# Mutating a minibinder against a Flavobacteriales DUF3109 protein

The target was a DUF3109 domain-containing protein from Flavobacteriales.

Target sequence: MFRIGETLVSEEIIETHFHCNVSACKGACCIEGNGGAPLEKSEAKIIEKNFKKIEPYISEKAKIIVKEKGKYVYDKDGKMETPLVDGKACVYVHYNFGGVLECGIEKAYNEGAIKFKKPLSCHLYPIRIKEYSSFTAVNYHRWGICSSACSFGKELKKPLYEFVKEALIKRFGSAWYIELEKVSKELKKA

Starting minibinder: RRLRFRAAKDDIERLRKLAEKRGLNEEDIKMIVWFLEDGGDGSYDEDRIEEIVALVKAAKKQKR

Computed backbone of the complex, before any changes:
């Protein structure tokens, strides 16, 4: 654990190699969670505003769920998240012609229909962030379904913090990311 | 599927007592437990717990 400004950061973010391997995991993280993807209030509003443009990229069953429950829901702690289909898959999943699961919001973004790529929580994963009174905690989520991503990241020599660089800069800024890189260099000198 | 390690009840209680002795509040304890449960891969020996508590206390002092 180390500190950068108002954040406390897990050393595993520096030490872990990671790269998504969709052909191996088949988008399991969009199915296997204990709930929907966490949403910031601004993200929930963006999804709501752009729903008609996202809708072509989700399943008919997901459209029915959204009509009944809304474009986002609240968890038991009152925090916003994406709705689920039958308590399992995120409503915003998309299946391509190969049957490979990917994010329907991101698909709409890649095709130019919307300017929102995906929830920051999904972009940062496996990095998870919690706000506490004294610090923002930045942690690595160790989850067995992503073991192929760790193996692929090692093969490519891709550190986790480089894989999610865009998302980390969006959340914490460029100056914060530069400090993270300095810590990485210091740990590697050992 | 590999199960995520959860902190044992006794380890959490030792962490709580040490953190309270060092002047950390309930929120600090919850944060430390979350770091260990979500990203942890092993046991919480006493040296590991003391190291983490000392780090958090030092970081809070620097914020003052």
């Amino acid at each position: 654990m180390f500190r950068i400004g108002e954040t406390l950061v897990s050393e595993e973010i520096i030490e872990t190699h990671f790269h998504c391997n969709v052909s191996a995991c088949k988008g399991a993280c969009c199915i296997e969670g204990n709930g929907g993807a966490p949403l910031e209030k601004s993200e929930a509003k963006i999804i709501e505003k752009n729903f008609k443009k996202i809708e072509p990229y989700i399943s008919e069953k997901a459209k029915i769920i959204v009509k009944e429950k809304g474009k986002y829901v609240y968890d038991k702690d009152g925090k916003m998240e994406t709705p689920l289909v039958d308590g399992k898959a995120c409503v915003y999943v998309h299946y391509n012609f190969g049957g490979v699961l990917e994010c329907g919001i991101e698909k709409a973004y890649n095709e130019g229909a919307i300017k929102f790529k995906k929830p920051l929580s999904c972009h940062l994963y496996p990095i998870r962030i919690k706000e506490y009174s004294s610090f923002t905690a930045v942690n690595y989520h160790r989850w067995g379904i992503c073991s192929s991503a760790c193996s692929f990241g090692k093969e490519l020599k891709k550190p986790l913090y480089e894989f999610v660089k865009e998302a980390l800069i969006k959340r914490f800024g460029s100056a914060w990311y530069i400090e993270l890189e300095k810590v990485s260099k210091e740990l590697k000198k050992a | 599927r590999r199960l995520r390690f959860r902190a044992a009840k006794d380890d959490i209680e030792r962490l709580r007592k040490l953190a309270e002795k060092r002047g950390l509040n309930e929120e600090d304890i919850k944060m430390i437990v979350w770091f260990l449960e979500d990203g942890g891969d092993g046991s919480y020996d006493e040296d590991r717990i003391e190291e983490i508590v000392a780090l958090v206390k030092a970081a809070k002092k620097q914020k003052r």

Every structure and binding effect described here was predicted by computation, and none was measured.

## Trial 1: K60Q/K63Y

K60Q/K63Y, in helix 3, was predicted to impair binding. Lys63 had formed a salt bridge with target Glu6, hydrogen-bonded to the Ser134 backbone and packed against Phe135, whereas Tyr63 held no steady contact. Gln60 only grazed target Ser134 and Phe135, where Lys60 had packed. These losses probably mattered, though the mutations were not tested separately.

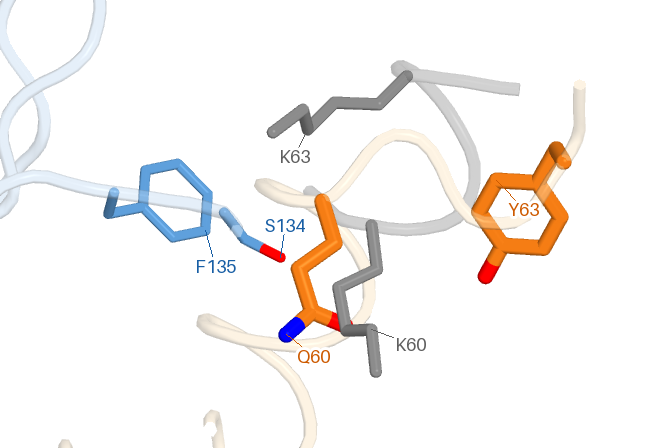
K60Q/K63Y near target Ser134 and Phe135, with old side chains in gray, new ones in orange and target residues in blue. The close-ups each come from a single predicted structure, whose polar contacts are dashed; only those that persist from model to model count as bonds in the text.

## Trial 2: R2P

R2P left predicted binding about the same. Neither arginine nor proline at this helix 1 position engaged the target steadily. The starting design remained the current lead.

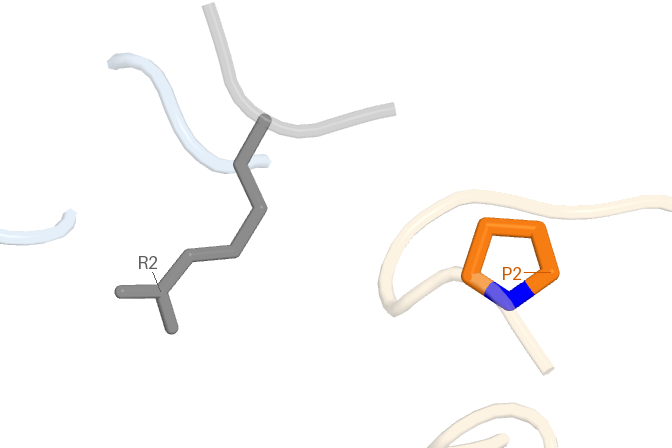
R2P, with no target residue close enough to draw.

## Trial 3: A59L/Q62A

A59L/Q62A was predicted to impair binding severely, and the complex could not be modelled with confidence. In helix 3, Ala59 had packed against target Phe135 and hydrogen-bonded through its backbone to Arg3, which Gln62 only brushed. Leucine may have crowded a snug site, although Q62A could have contributed.

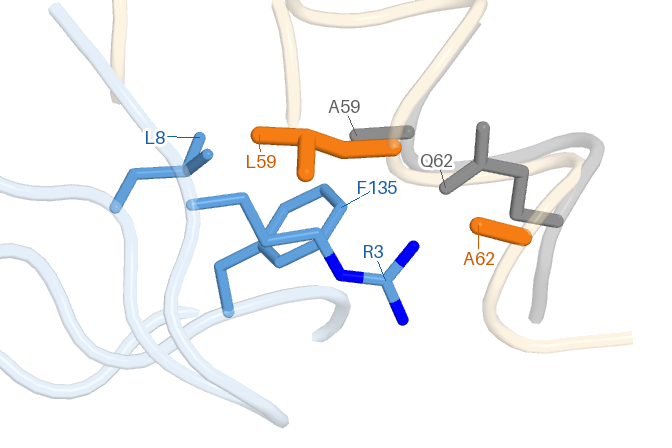
A59L/Q62A laid onto the earlier pose, beside target Arg3, Leu8 and Phe135.

## Trial 4: W34E

A large loss of predicted binding followed W34E, with no reliable pose. Trp34 in helix 2 had lain against target Arg128, Ile129, Lys130, Ala137 and Asn139. Glutamate might seem suited to those basic residues, but it probably could not replace the broad ring that covered them.

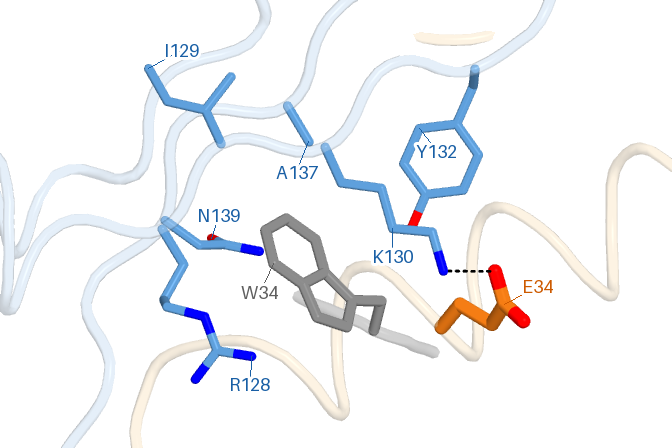
W34E beside target Arg128, Ile129, Lys130, Ala137 and Asn139.

## Trial 5: D41E

D41E made little difference to predicted binding. The binder's loop residue Asp41 had just reached target Arg142, and Glu41 made no lasting contact. Binder Ile52 settled against target Met1, without evident benefit.

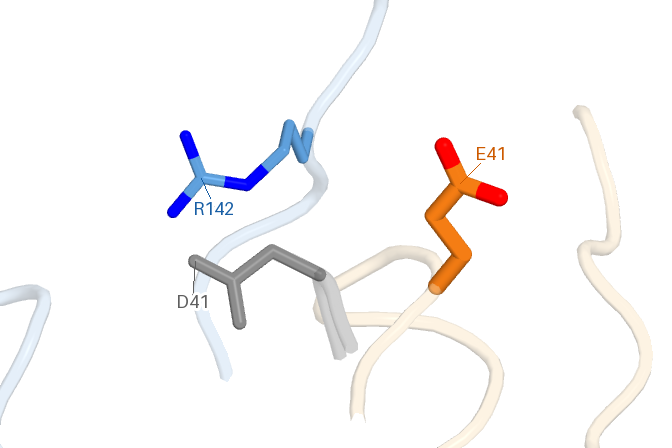
D41E near target Arg142.

## Trial 6: F35Y/A59F

F35Y/A59F was predicted to impair binding greatly and gave no dependable pose. Phe35 in helix 2 had nestled among target Met1, Leu8, Ser10, Ala137, Val138 and Asn139. Burying a hydroxyl in that largely nonpolar site could have been costly, as could replacing Ala59 with a ring next to target Phe135. Either mutation might have been responsible.

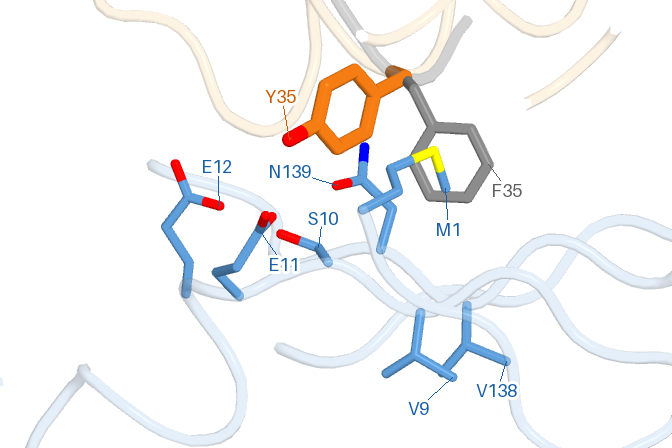
F35Y among target Met1, Ser10, Val138 and Asn139.

## Trial 7: E27M/W34Y

With E27M/W34Y, predicted binding fell sharply and the binder's placement became uncertain. Glu27 in helix 2 had packed against target Ser133 and hydrogen-bonded to its backbone, a role methionine fills poorly. Tyrosine kept position 34 aromatic but offered less surface than tryptophan. The two effects could not be separated.

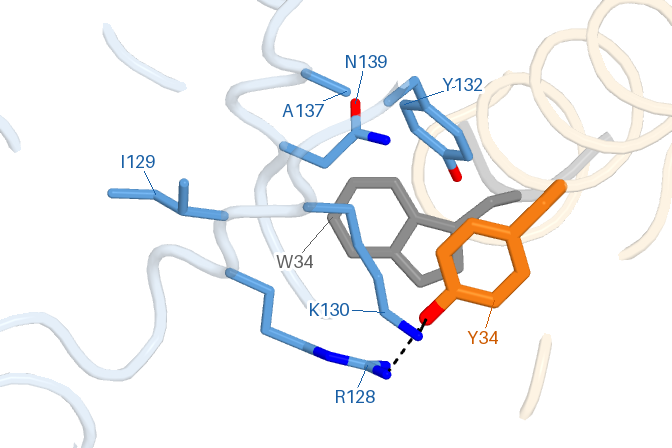
W34Y beside target Arg128, Lys130, Ala137 and Asn139.

## Trial 8: E27L/Q62E

E27L/Q62E was also predicted to impair binding severely, leaving no trustworthy pose. Leucine's side chain could not accept Glu27's hydrogen bond from the target Ser133 backbone, while Gln62 had had only slight contact with target Arg3 to lose. That made position 27 the likelier cause.

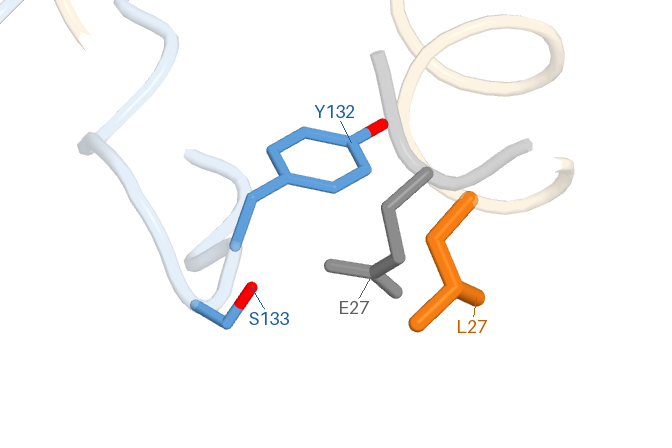
E27L near target Tyr132 and Ser133.

## Trial 9: G39W

G39W was predicted to impair binding. Gly39 in helix 2 had lightly touched target Glu12, Asn139, Tyr140 and Arg142. Trp39 packed against Glu12 and hydrogen-bonded to it, so the new contacts did not explain the decline. The large ring may have been awkward to accommodate.

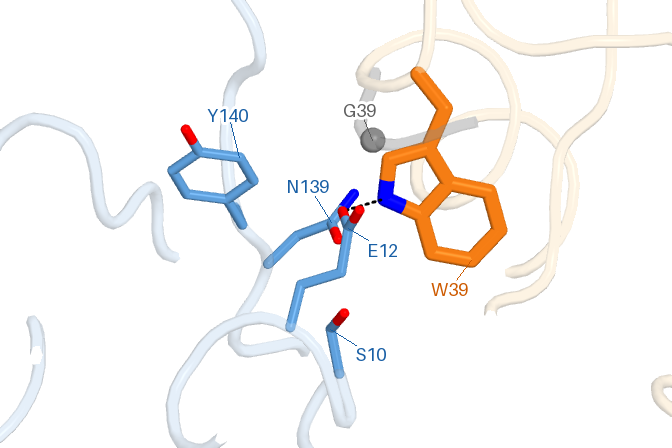
G39W near target Ser10, Glu12, Asn139 and Tyr140.

## Trial 10: R1A

Predicted binding was essentially unchanged by R1A. The binder's first residue had only skimmed target Trp143 and Ile145, so little was apparently lost when alanine made no steady contact.

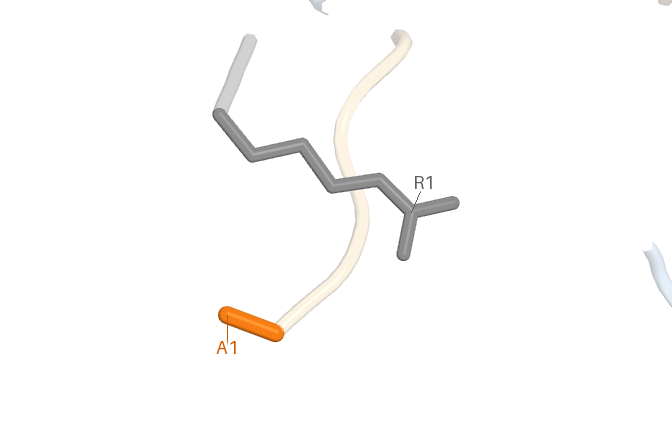
R1A, with no target residue within drawing range.

## Trial 11: R4F

R4F was predicted neither to improve nor to impair binding appreciably. It removed a positive charge in helix 1 that had sat near target Arg128, but Phe4 found no steady partner. Binder Trp34 also lost its backbone hydrogen bond to target Asn139, perhaps offsetting any relief from repulsion.

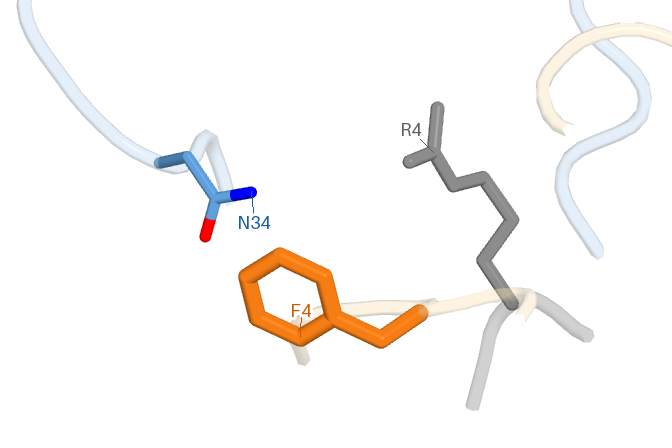
R4F with target Asn34.

## Trial 12: G39V/Q62L

G39V/Q62L was predicted to impair binding heavily, and no convincing pose emerged. Valine branches close to the backbone and may have fitted badly where Gly39 had approached target Asn139 and Tyr140. Leu62 also removed a polar group near target Arg3, so the cause remained open.

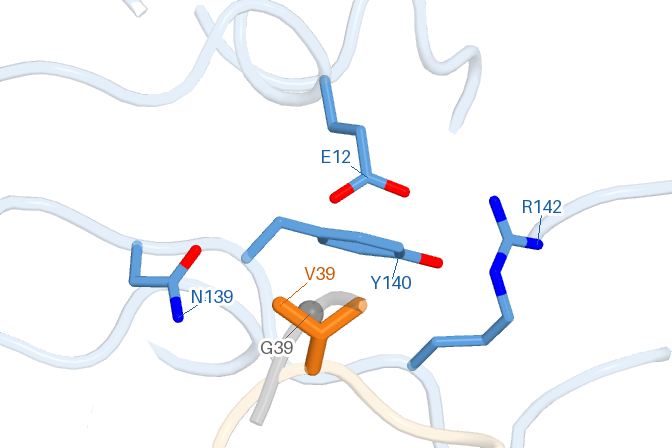
G39V near target Glu12, Asn139, Tyr140 and Arg142.

## Trial 13: I52M/Q62E

I52M/Q62E, in helix 3, was predicted to improve binding and became the current lead. Met52 packed against target Met1, which Ile52 had hardly reached, and Glu62 turned a glancing contact with target Arg3 into a salt bridge. Binder Leu55 and Ala59 gained packing against target Phe2 and Arg3, respectively.

A flexible nonpolar chain and a complementary charge both plausibly helped, but neither was tested alone. The presence of Q62E here strengthened the suspicion against E27L in trial 8.

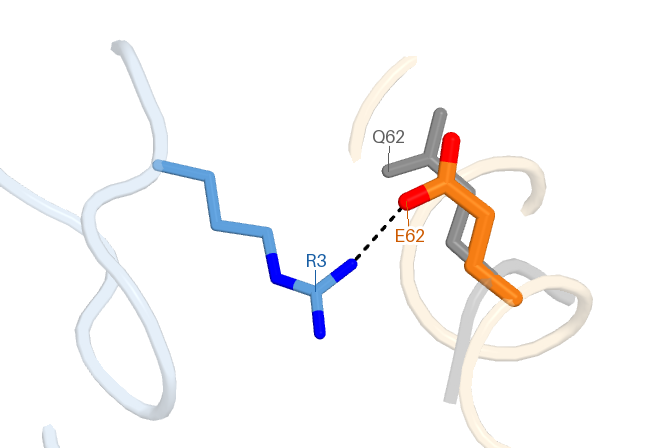
Q62E beside target Arg3.

## Trial 14: M31L/G39L

Against the new lead, M31L/G39L in helix 2 left predicted binding roughly level. Leu31 kept Met31's packing with target Leu8 and Tyr132 but lost Phe135 and Ala137. Leu39 packed against target Glu12, Asn139 and Tyr140, keeping Gly39's backbone hydrogen bond to Arg142 but not the one to Tyr140.

Elsewhere, binder Arg48 gained a salt bridge with target Glu12, while binder Trp34 lost its hydrogen bond to target Asn139. Gains and losses may have cancelled, and position 39 evidently had room for some side chains.

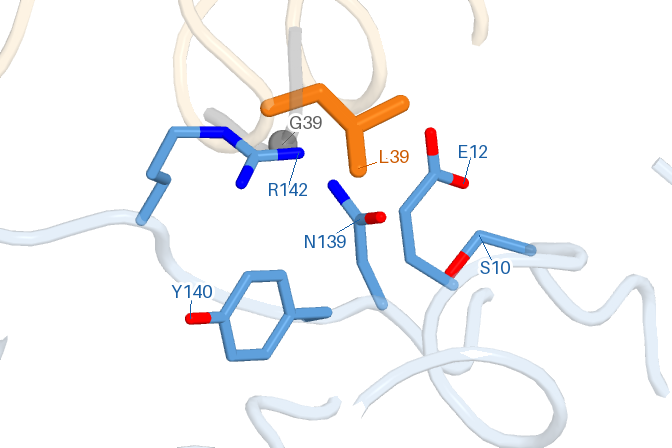
G39L near target Glu12, Asn139, Tyr140 and Arg142.

## Trial 15: D41R

D41R had no clear effect on predicted binding. In the current lead, Asp41 had rested against target Arg142, whereas Arg41 formed salt bridges with target Glu12 and Glu15. Binder Asp38 meanwhile lost its packing against target Arg128 and His141, possibly erasing the gain.

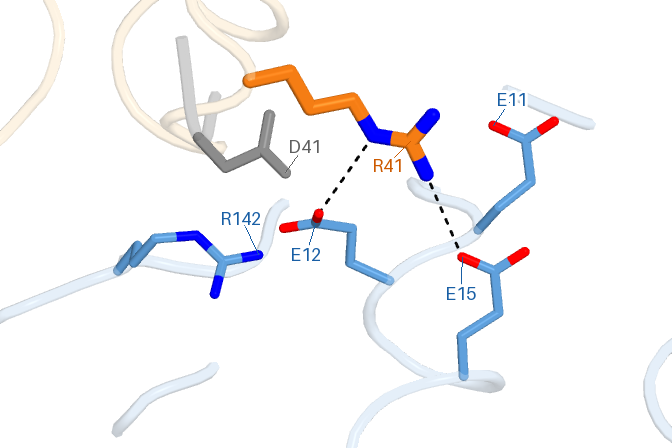
D41R among target Glu11, Glu12, Glu15 and Arg142.

## Trial 16: I32L

I32L was predicted to improve binding and joined I52M/Q62E in the current lead. Ile32 in helix 2 had made no steady target contact, but Leu32 packed against target Met1. Moving the branch one carbon outward probably let the side chain reach this nonpolar partner.

Binder Asp41 also gained a salt bridge with target Arg142, and binder Arg4 packed against that residue despite their like charges. Binder Asp38 lost its packing on target Arg128, and binder Ala59 its hydrogen bond to target Arg3.

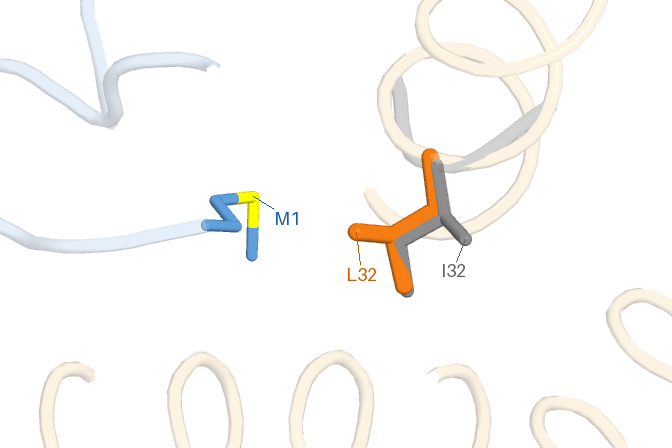
I32L beside target Met1.

## Trial 17: M31I/F35V

M31I/F35V was predicted to impair binding greatly. Ile31 kept target Tyr132 and Phe135 but lost Leu8 and Ala137. Val35 retained target Met1 and Asn139 but lost Leu8, Ser10, Ala137 and Val138. Binder Trp34's hydrogen bond to target Asn139 also disappeared. Together, the shorter side chains probably left the nonpolar centre underfilled, and the current lead stayed in place.

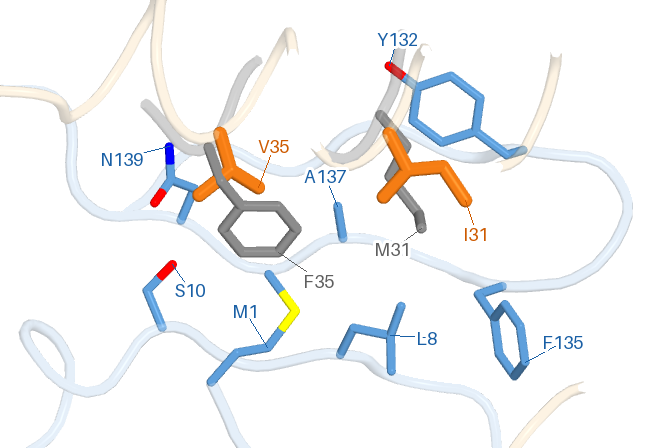
M31I/F35V among target Met1, Leu8, Tyr132, Phe135, Ala137 and Asn139.

## The final design

The best design came from trial 16 and carried I32L/I52M/Q62E. It was predicted to bind far better than the starting design, with a confidently modelled interface.

Final sequence: RRLRFRAAKDDIERLRKLAEKRGLNEEDIKMLVWFLEDGGDGSYDEDRIEEMVALVKAAKKEKR

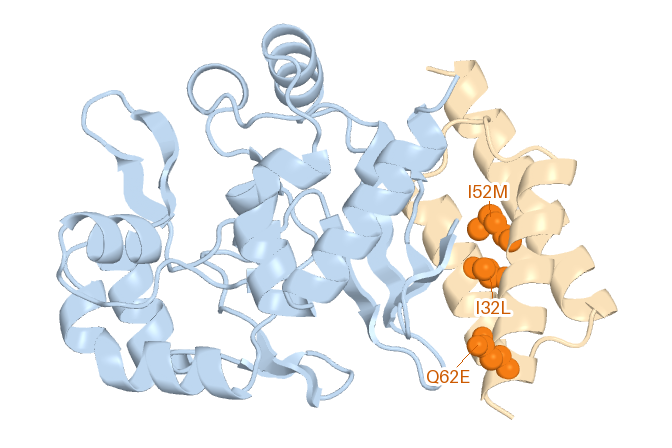
The final complex, with the target in pale blue, the binder in pale orange and side chains that differ from the start as orange spheres.

## What the predictions favored

At the centre, the predictions favored large nonpolar side chains on binder helix 2: Met31 against target Leu8, Tyr132, Phe135 and Ala137, Trp34 across Arg128 to Lys130, and Phe35 between Met1, Leu8 and the Ala137 to Asn139 strand. Binder Leu32, Met52 and Leu55 extended this packing around target Met1, with I32L the only improvement traced to a single mutation.

Around that centre, they favored matched polar groups. Binder Glu27 hydrogen-bonded to target Ser133, while binder Asp38, Glu62 and Lys63 paired with target Arg128, Arg3 and Glu6, respectively. Binder Arg48 bridged to target Glu11 and Glu12. Mutations at binder positions 1, 2, 4 and 41 made little predicted difference.

The clearest changes to avoid were glutamate at binder position 34 and tryptophan at 39. Paired mutations also argued, less directly, against nonpolar residues at 27, bulk at 59, valine at 39, replacing both Lys60 and Lys63, and shortening the side chains at 31 and 35 together.